# Replacements in a nanobody designed against Leptospira CH371_09985

The target is the nucleoid-associated protein CH371_09985 from Leptospira.

Target sequence: MFGGKSLDNLKQMNQMRVRMKRLEKELESLSFEGKSKNDLVVCIADGKQVVQEIKIEDSLLAKNDKKLLQKSIKQAVNQAMEAAQKVAEEKMGEFRELLS

Starting nanobody, numbered sequentially rather than by an antibody scheme: QVQLQESGGGLVQAGGSLRLSCAASGTTIGTYGMGWYRQAPGKQREWVAGISSSGRTNYADFVKGRFTISRDNAKNTVFLQMNSLKPEDTAVYYCNRLVFGRGFPRDPWGKGTQVTVSS

A model of the two together, with the target as the first chain:
């Protein structure tokens, strides 16, 4: 029987391809949050790493401290982007291991 | 603590429709991605549909245009309109926030809502 093992391998590869595509679509719907120190700023980004919202505590605005505000926004945004990169790498890395 | 309450399931004949609802309390969900998942007996929970905070929707390949996810942020609620139902869609359906980040623990799953599709 030609291709018996090759047919089983092709079925397995096709199932993995379908699961990979589904995972990519799921990832596009995810949200990624980052917070500044003391939770003064929260950034929410989507799976394409586009910032969707920045929430700033009123207490931070009341401090009238431009440098702290800028630092807090930077921290929150960078954490959200890091979360997006890590989750994408973790979920896609599972399929790379299966292919190796 | 965030709580998610699924409803709208039931028994329906193949080809029928159901509209699932997911009401959230303990947090405002409008700034988060939300998703629907399902779990049939003896199978792992699988992602069905997602809607991002910006309103962008995505669906698992098996949905094939039959389901529509939507949200009403004023009601703090997410919906799943399910049309052209098949017996293979029989499962408990769950919603959850699709949020990842350091210091943001995953929400507990709700009880879900049973969808049963008879042939």
């Amino acid at each position: 029987m030609f291709g018996g093992k090759s047919l089983d391998n092709l079925k397995q590869m096709n199932q993995m391809r379908v699961r990979m595509k589904r995972l990519e679509k799921e990832l596009e719907s995810l949200s990624f949050e980052g917070k500044s120190k003391n939770d003064l700023v929260v950034c929410i980004a989507d799976g394409k790493q586009v910032v969707q919202e920045i929430k700033i505590e009123d207490s931070l605005l009341a401090k009238n401290d431009k440098k702290l505000l800028q630092k807090s926004i930077k921290q929150a945004v960078n954490q959200a982007m890091e979360a997006a990169q890590k989750v994408a790498e973790e979920k896609m890395g599972e399929f790379r291991e299966l292919l190796s | 603590q965030v709580q998610l309450q699924e409803s709208g399931g039931g028994l329906v004949q193949a080809g029928g429709s159901l509209r699932l609802s997911c009401a959230a309390s303990g947090t405002t969900i409008g700034t988060y991605g939300m998703g629907w998942y399902r779990q049939a007996p003896g199978k792992q929970r699988e992602w069905v549909a997602g809607i991002s905070s910006s309103g962008r929707t995505n669906y698992a390949d098996f949905v094939k245009g039959r389901f529509t996810i939507s949200r009403d942020n004023a009601k703090n609620t997410v919906f799943l309109q399910m049309n052209s139902l098949k017996p293979e869609d029989t499962a408990v359906y769950y919603c959850n926030r699709l949020v990842f980040g350091r210091g943001f623990p995953r929400d507990p799953w709700g009880k879900g809502t049973q969808v049963t599709v008879s042939s």

All structures and effects described here are computed predictions, and binding has not been measured.

## Y32N, G33K, S54W and R102K

The first mutant combines Y32N and G33K in CDR1, S54W in CDR2 and R102K in CDR3. Its predicted affinity is much lower than that of the starting design, which remains the baseline.

In the baseline, binder G33 makes a backbone hydrogen bond to target S31, while the other three positions only graze the target. The mutant cannot be placed reliably, so its contacts are unknown. A lysine may be too large where a glycine brings the backbone so close, but any of the four replacements could contribute.

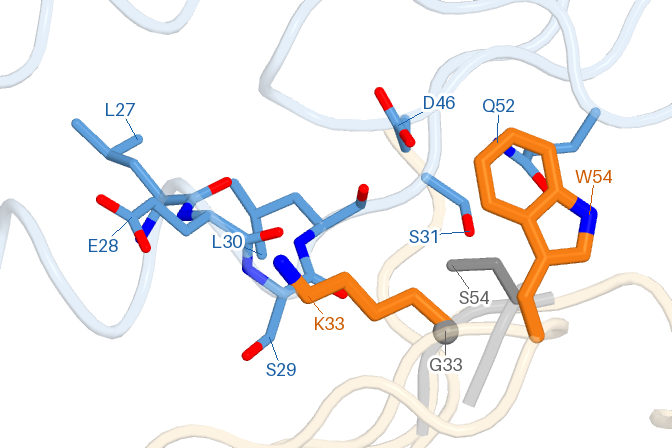
S54W and G33K overlaid on the baseline pose, with old side chains in gray, new ones in orange and target residues, including S29, S31, D46 and Q52, in blue. Throughout, dashed lines are the polar contacts of just the one model drawn; the text goes by what most predictions agree on, which may be fewer bonds.

## T31N, G50Y, S53K and L98F

With T31N in CDR1, G50Y and S53K in CDR2 and L98F in CDR3, predicted affinity is far lower, and the baseline is kept.

Binder L98 rests against target L30 and pairs its backbone with that of target S31. The others make only marginal contact, binder G50 with target S29, for example. No dependable binding mode emerges for the mutant. Two new aromatic rings could crowd target residues 29 to 31, although neither is tested alone.

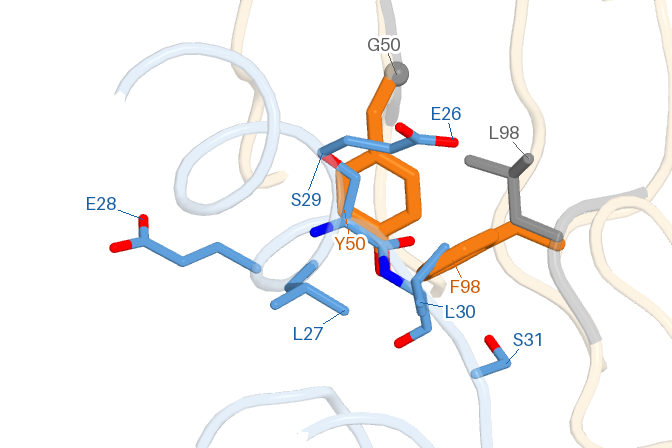
L98F and G50Y superimposed on the baseline pose beside target residues E26 to S31.

## S52Y

The single CDR2 replacement S52Y lowers predicted affinity and is not retained.

Binder S52 lies just within reach of target E28 and S29. With tyrosine there, the position of the nanobody becomes uncertain. A plausible reading is that the gap beside the end of this target helix accommodates a small side chain but not a phenol ring.

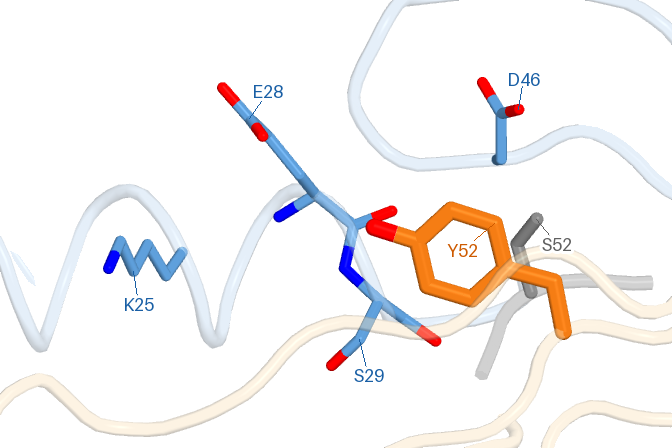
S52Y with target K25, E28, S29 and D46.

## V99P

For V99P, in CDR3, predicted affinity is much lower, so valine stays.

Binder V99 only brushes target S31 and E33, but its neighbors L98 and F100 form backbone hydrogen bonds with that target strand. Proline lacks an amide hydrogen and restricts backbone geometry, so it probably distorts this pairing. The mutant yields no reliable complex in which to check this.

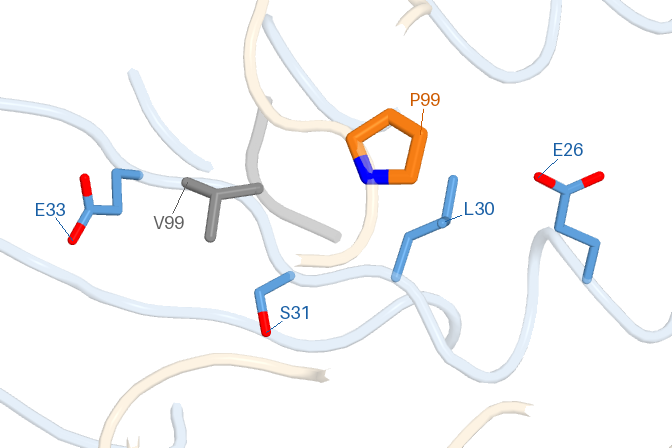
V99P laid onto the baseline pose, with target E26, L30, S31 and E33.

## G33K

On its own, the CDR1 replacement G33K gives lower predicted affinity, leaving the baseline unchanged.

The backbone hydrogen bond from binder G33 to target S31 holds the two chains close together, and the lysine mutant has no well-defined placement. Lack of room for a side chain is a likely cause. The loss is smaller than in the earlier mutant containing G33K, which suggests that Y32N, S54W or R102K adds to the penalty there.

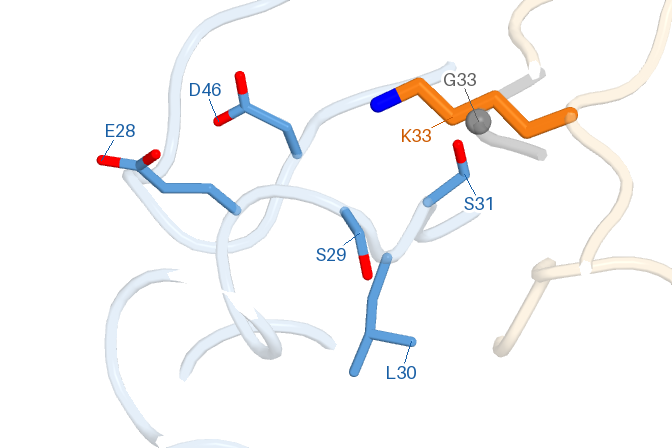
G33K with target residues E28 to S31 and D46.

## N58Y

N58Y, in CDR2, has higher predicted affinity and becomes the baseline.

Binder N58 lies against target K25 alone, whereas Y58 keeps that contact and extends to target E28 and S29. The broad ring appears to cover more of the helix surface, where the aliphatic portions of lysine and glutamate can support an aromatic group.

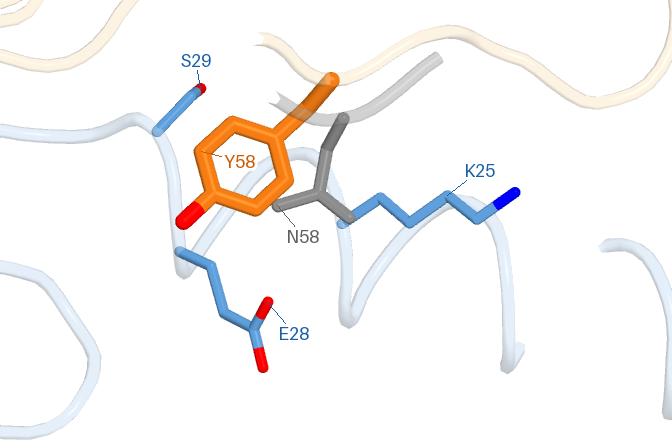
N58Y with target K25, E28 and S29.

## L98D

Introduced into CDR3 of the N58Y baseline, L98D makes predicted affinity far lower, and the mutant is set aside.

Binder L98 sits against target S29 and L30 and shares a backbone hydrogen bond with target S31. The aspartate mutant cannot be positioned with confidence. With this set of surrounding residues, the interface may be unable to compensate for losing nonpolar contact and partly burying a charge.

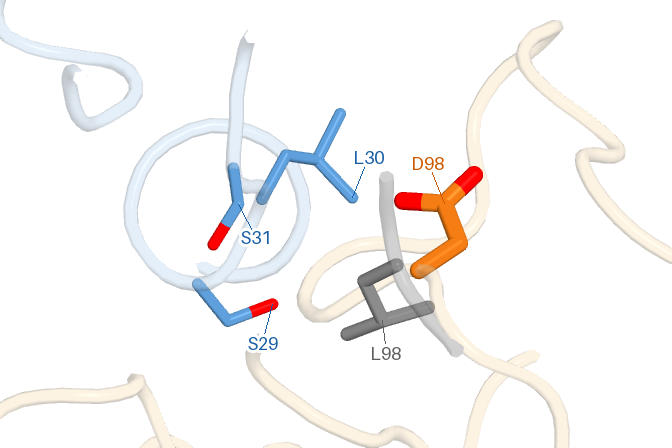
L98D overlaid on the baseline pose next to target S29, L30 and S31.

## G33A, Y58S, F104L and R106E

This mutant carries G33A in CDR1, Y58S in CDR2, and F104L and R106E in CDR3. Predicted affinity is much lower, and none of them is carried forward.

Binder F104 and R106 have no consistent target contact in the baseline, so the other two replacements are the more likely causes. Y58S removes the ring that covers target K25, E28 and S29, and G33A adds a methyl group beside the hydrogen bond to target S31. Their effects cannot be separated, and the modelled complex is too uncertain to show new contacts.

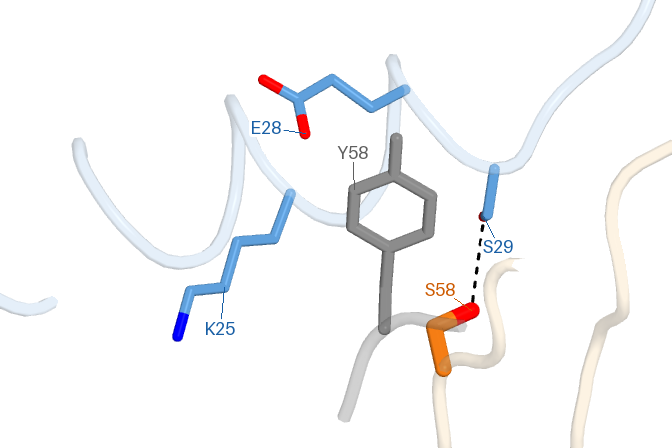
Y58S with target K25, E28 and S29.

## T31N, Y32F, Y59D and F100L

Combining T31N and Y32F in CDR1 with Y59D in CDR2 and F100L in CDR3 results in lower predicted affinity. The N58Y baseline stands.

Binder F100 fits against a hydrophobic patch formed by target L30, F32 and V87, and its backbone pairs with target S31 and E33. L100 retains only the contact with target F32. Removing the hydroxyl of binder Y32 eliminates a hydrogen bond to target E33, and the contact with target I44 is also lost. Binder position 31 remains peripheral.

Binder D59 gains a salt bridge and a backbone hydrogen bond with target K25, which Y59 hardly reaches. The losses at binder positions 32 and 100 seem to outweigh that gain.

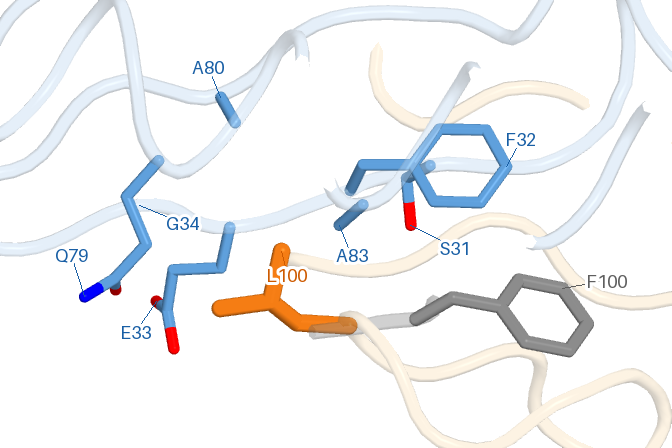
F100L with target residues including S31, F32, E33, Q79 and A83.

## G33V, G50D, S54N and F104W

Together, G33V in CDR1, G50D and S54N in CDR2 and F104W in CDR3 give far lower predicted affinity, and all four are dropped.

Only binder G33 has a firm baseline contact, its hydrogen bond to target S31; binder G50 and S54 just reach target S29 and Q52, respectively. The mutant's placement is unreliable. A branched side chain at binder position 33 could force the backbones apart, though the other replacements may share the blame.

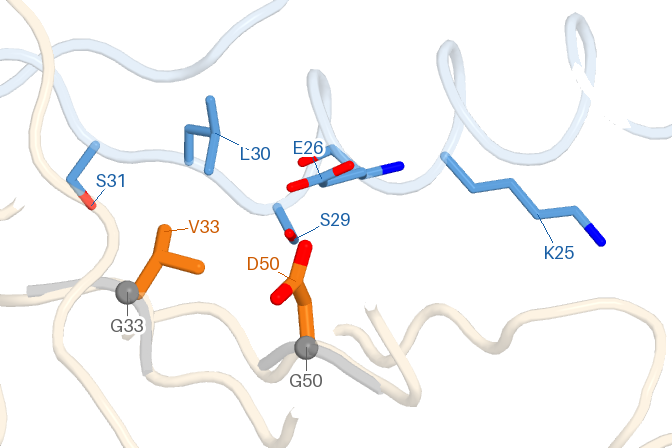
G33V and G50D overlaid on the baseline pose, with target K25, E26, S29, L30 and S31.

## G101R

G101R, in CDR3, leaves predicted affinity about the same, and the baseline does not change.

Binder G101 makes glancing contact with target E33 and A83. The arginine instead comes near target K35, which is also positively charged. Any repulsion appears to cost little, perhaps because both side chains are long and flexible.

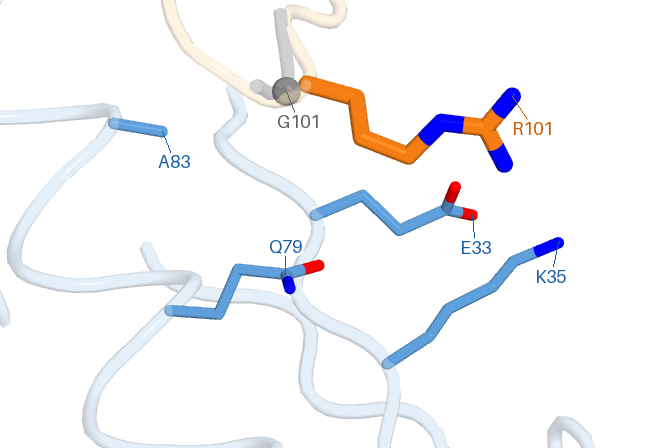
G101R with target E33, K35, Q79 and A83.

## I51Y

With I51Y in CDR2, predicted affinity is higher, and the replacement joins N58Y in the baseline.

Both isoleucine and tyrosine only skim target S29, so the contacts do not explain the gain. An indirect effect on the shape of CDR2 is possible.

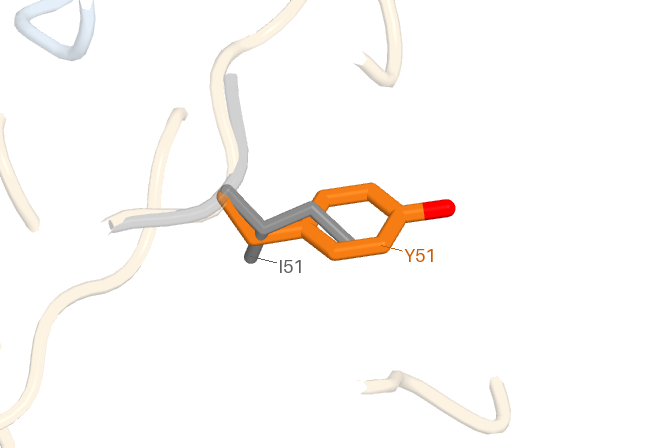
I51Y, with no target residue close enough to be drawn.

## S52A, Y59L, L98D and G101R

This mutant adds S52A and Y59L in CDR2 and L98D and G101R in CDR3. Its predicted affinity is higher, and all four enter the baseline.

Binder A52 rests against target S29 as the serine does, and L59 gains a backbone hydrogen bond to target K25. Binder D98 loses contact with target S29 but keeps target L30 and the backbone pairing with target S31. Binder R101 lies along target K35 despite their like charges and hydrogen-bonds to target Q79. Elsewhere, binder S53 meets target Q52, binder Y58 gains a hydrogen bond to target E28, and binder R106 forms a salt bridge with target E33.

No single replacement can be credited. L98D is very costly alone in the earlier baseline, so its effect may depend on Y51 or the accompanying replacements.

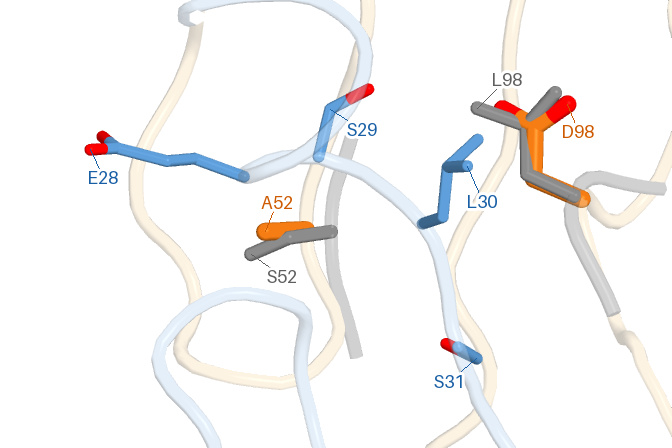
L98D and S52A with target residues E28 to S31.

## G33T

G33T, in CDR1, has much lower predicted affinity than the new baseline and is discarded.

Binder G33 still hydrogen-bonds to target S31, whereas the threonine mutant finds no clear binding mode. Every mutant with a side chain here loses predicted affinity, consistent with a space that fits only glycine.

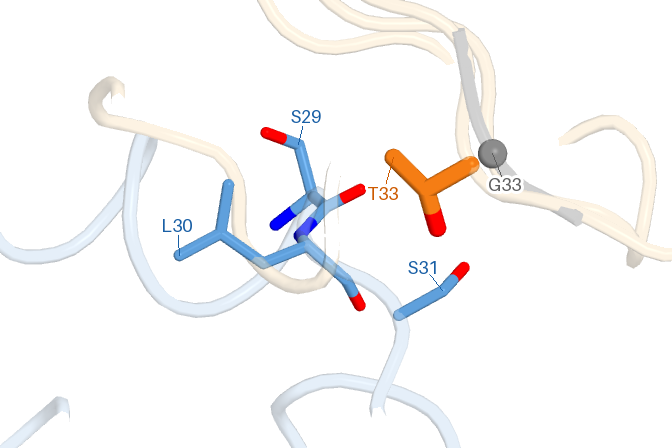
G33T laid onto the baseline pose beside target S29, L30 and S31.

## Y32K

After the CDR1 replacement Y32K, predicted affinity is far lower, so tyrosine is kept.

Binder Y32 hydrogen-bonds to target E33 and leans on target I44. Lysine could in principle pair with the glutamate, but no dependable complex results. A complementary charge apparently cannot substitute for the ring and its hydroxyl.

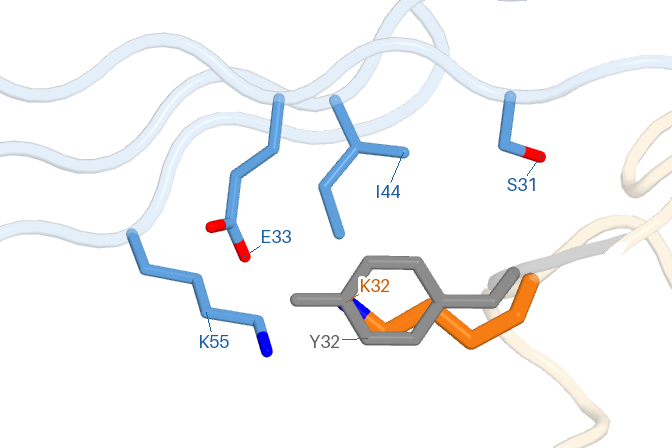
Y32K superimposed on the baseline pose, with target S31, E33, I44 and K55.

## Y58W

In CDR2, Y58W sharply lowers predicted affinity, and the baseline holds.

Binder Y58 covers target K25, E28 and S29 and hydrogen-bonds to that glutamate. The tryptophan mutant's contacts are unresolved, but its larger ring may not fit, and it lacks the hydroxyl.

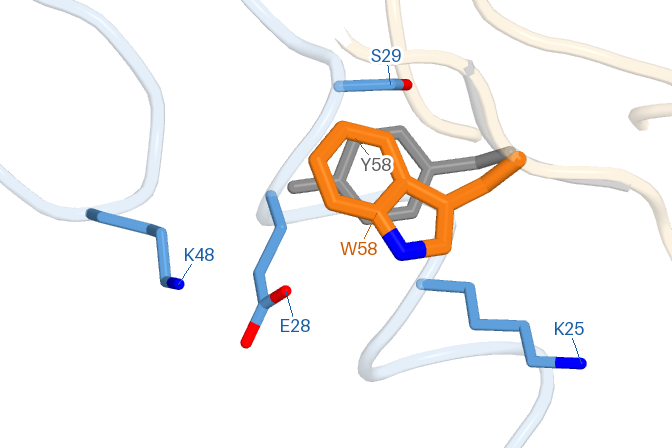
Y58W overlaid on the baseline pose, with target K25, E28, S29 and K48.

## F100Y

For F100Y, in CDR3, predicted affinity is essentially unchanged, and the baseline keeps phenylalanine.

Binder Y100 preserves the contacts with target L30, F32 and V87 and the backbone bonds to target S31 and E33. The ring seems to be what matters, with the hydroxyl merely tolerated.

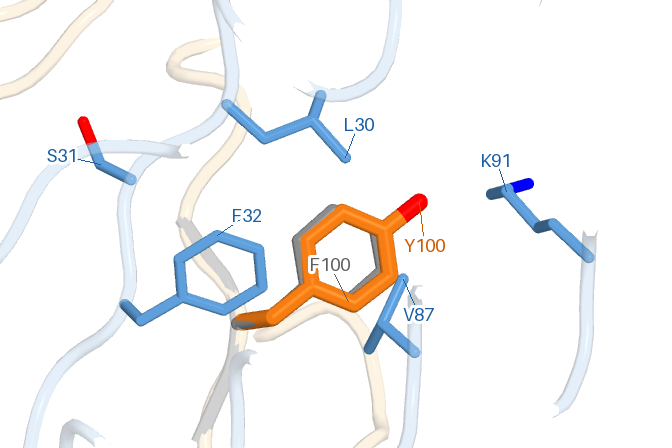
F100Y with target L30, S31, F32, V87 and K91.

## Final design and target preferences

The best design carries I51Y, S52A, N58Y, Y59L, L98D and G101R. Its predicted affinity is far higher than that of the starting nanobody, and its interface is modelled with moderate confidence.

Final sequence: QVQLQESGGGLVQAGGSLRLSCAASGTTIGTYGMGWYRQAPGKQREWVAGYASSGRTYLADFVKGRFTISRDNAKNTVFLQMNSLKPEDTAVYYCNRDVFRRGFPRDPWGKGTQVTVSS

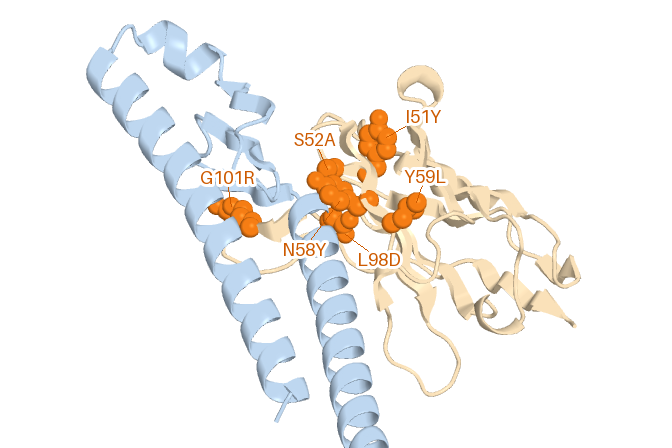
The final complex, with the target in pale blue, the binder in pale orange and side chains that differ from the start as orange spheres.

The predictions favor a binder that hydrogen-bonds to the target's S31 to E33 strand through the backbone of binder positions 33, 98 and 100. They favor glycine at 33, phenylalanine or tyrosine at 100 against target L30, F32 and V87, and tyrosine at 32 against target E33 and I44. Along the target helix, they favor tyrosine at binder position 58 and a small residue at 52, with tyrosine at 51 helping for unclear reasons. Binder framework residues W47, A60, D61 and F62 surround target R22 but are untested.

The models argue against any side chain at binder position 33, lysine at 32, bulk at 52, tryptophan at 58 and proline at 99. Aspartate at 98 is tolerated only in combination with other replacements.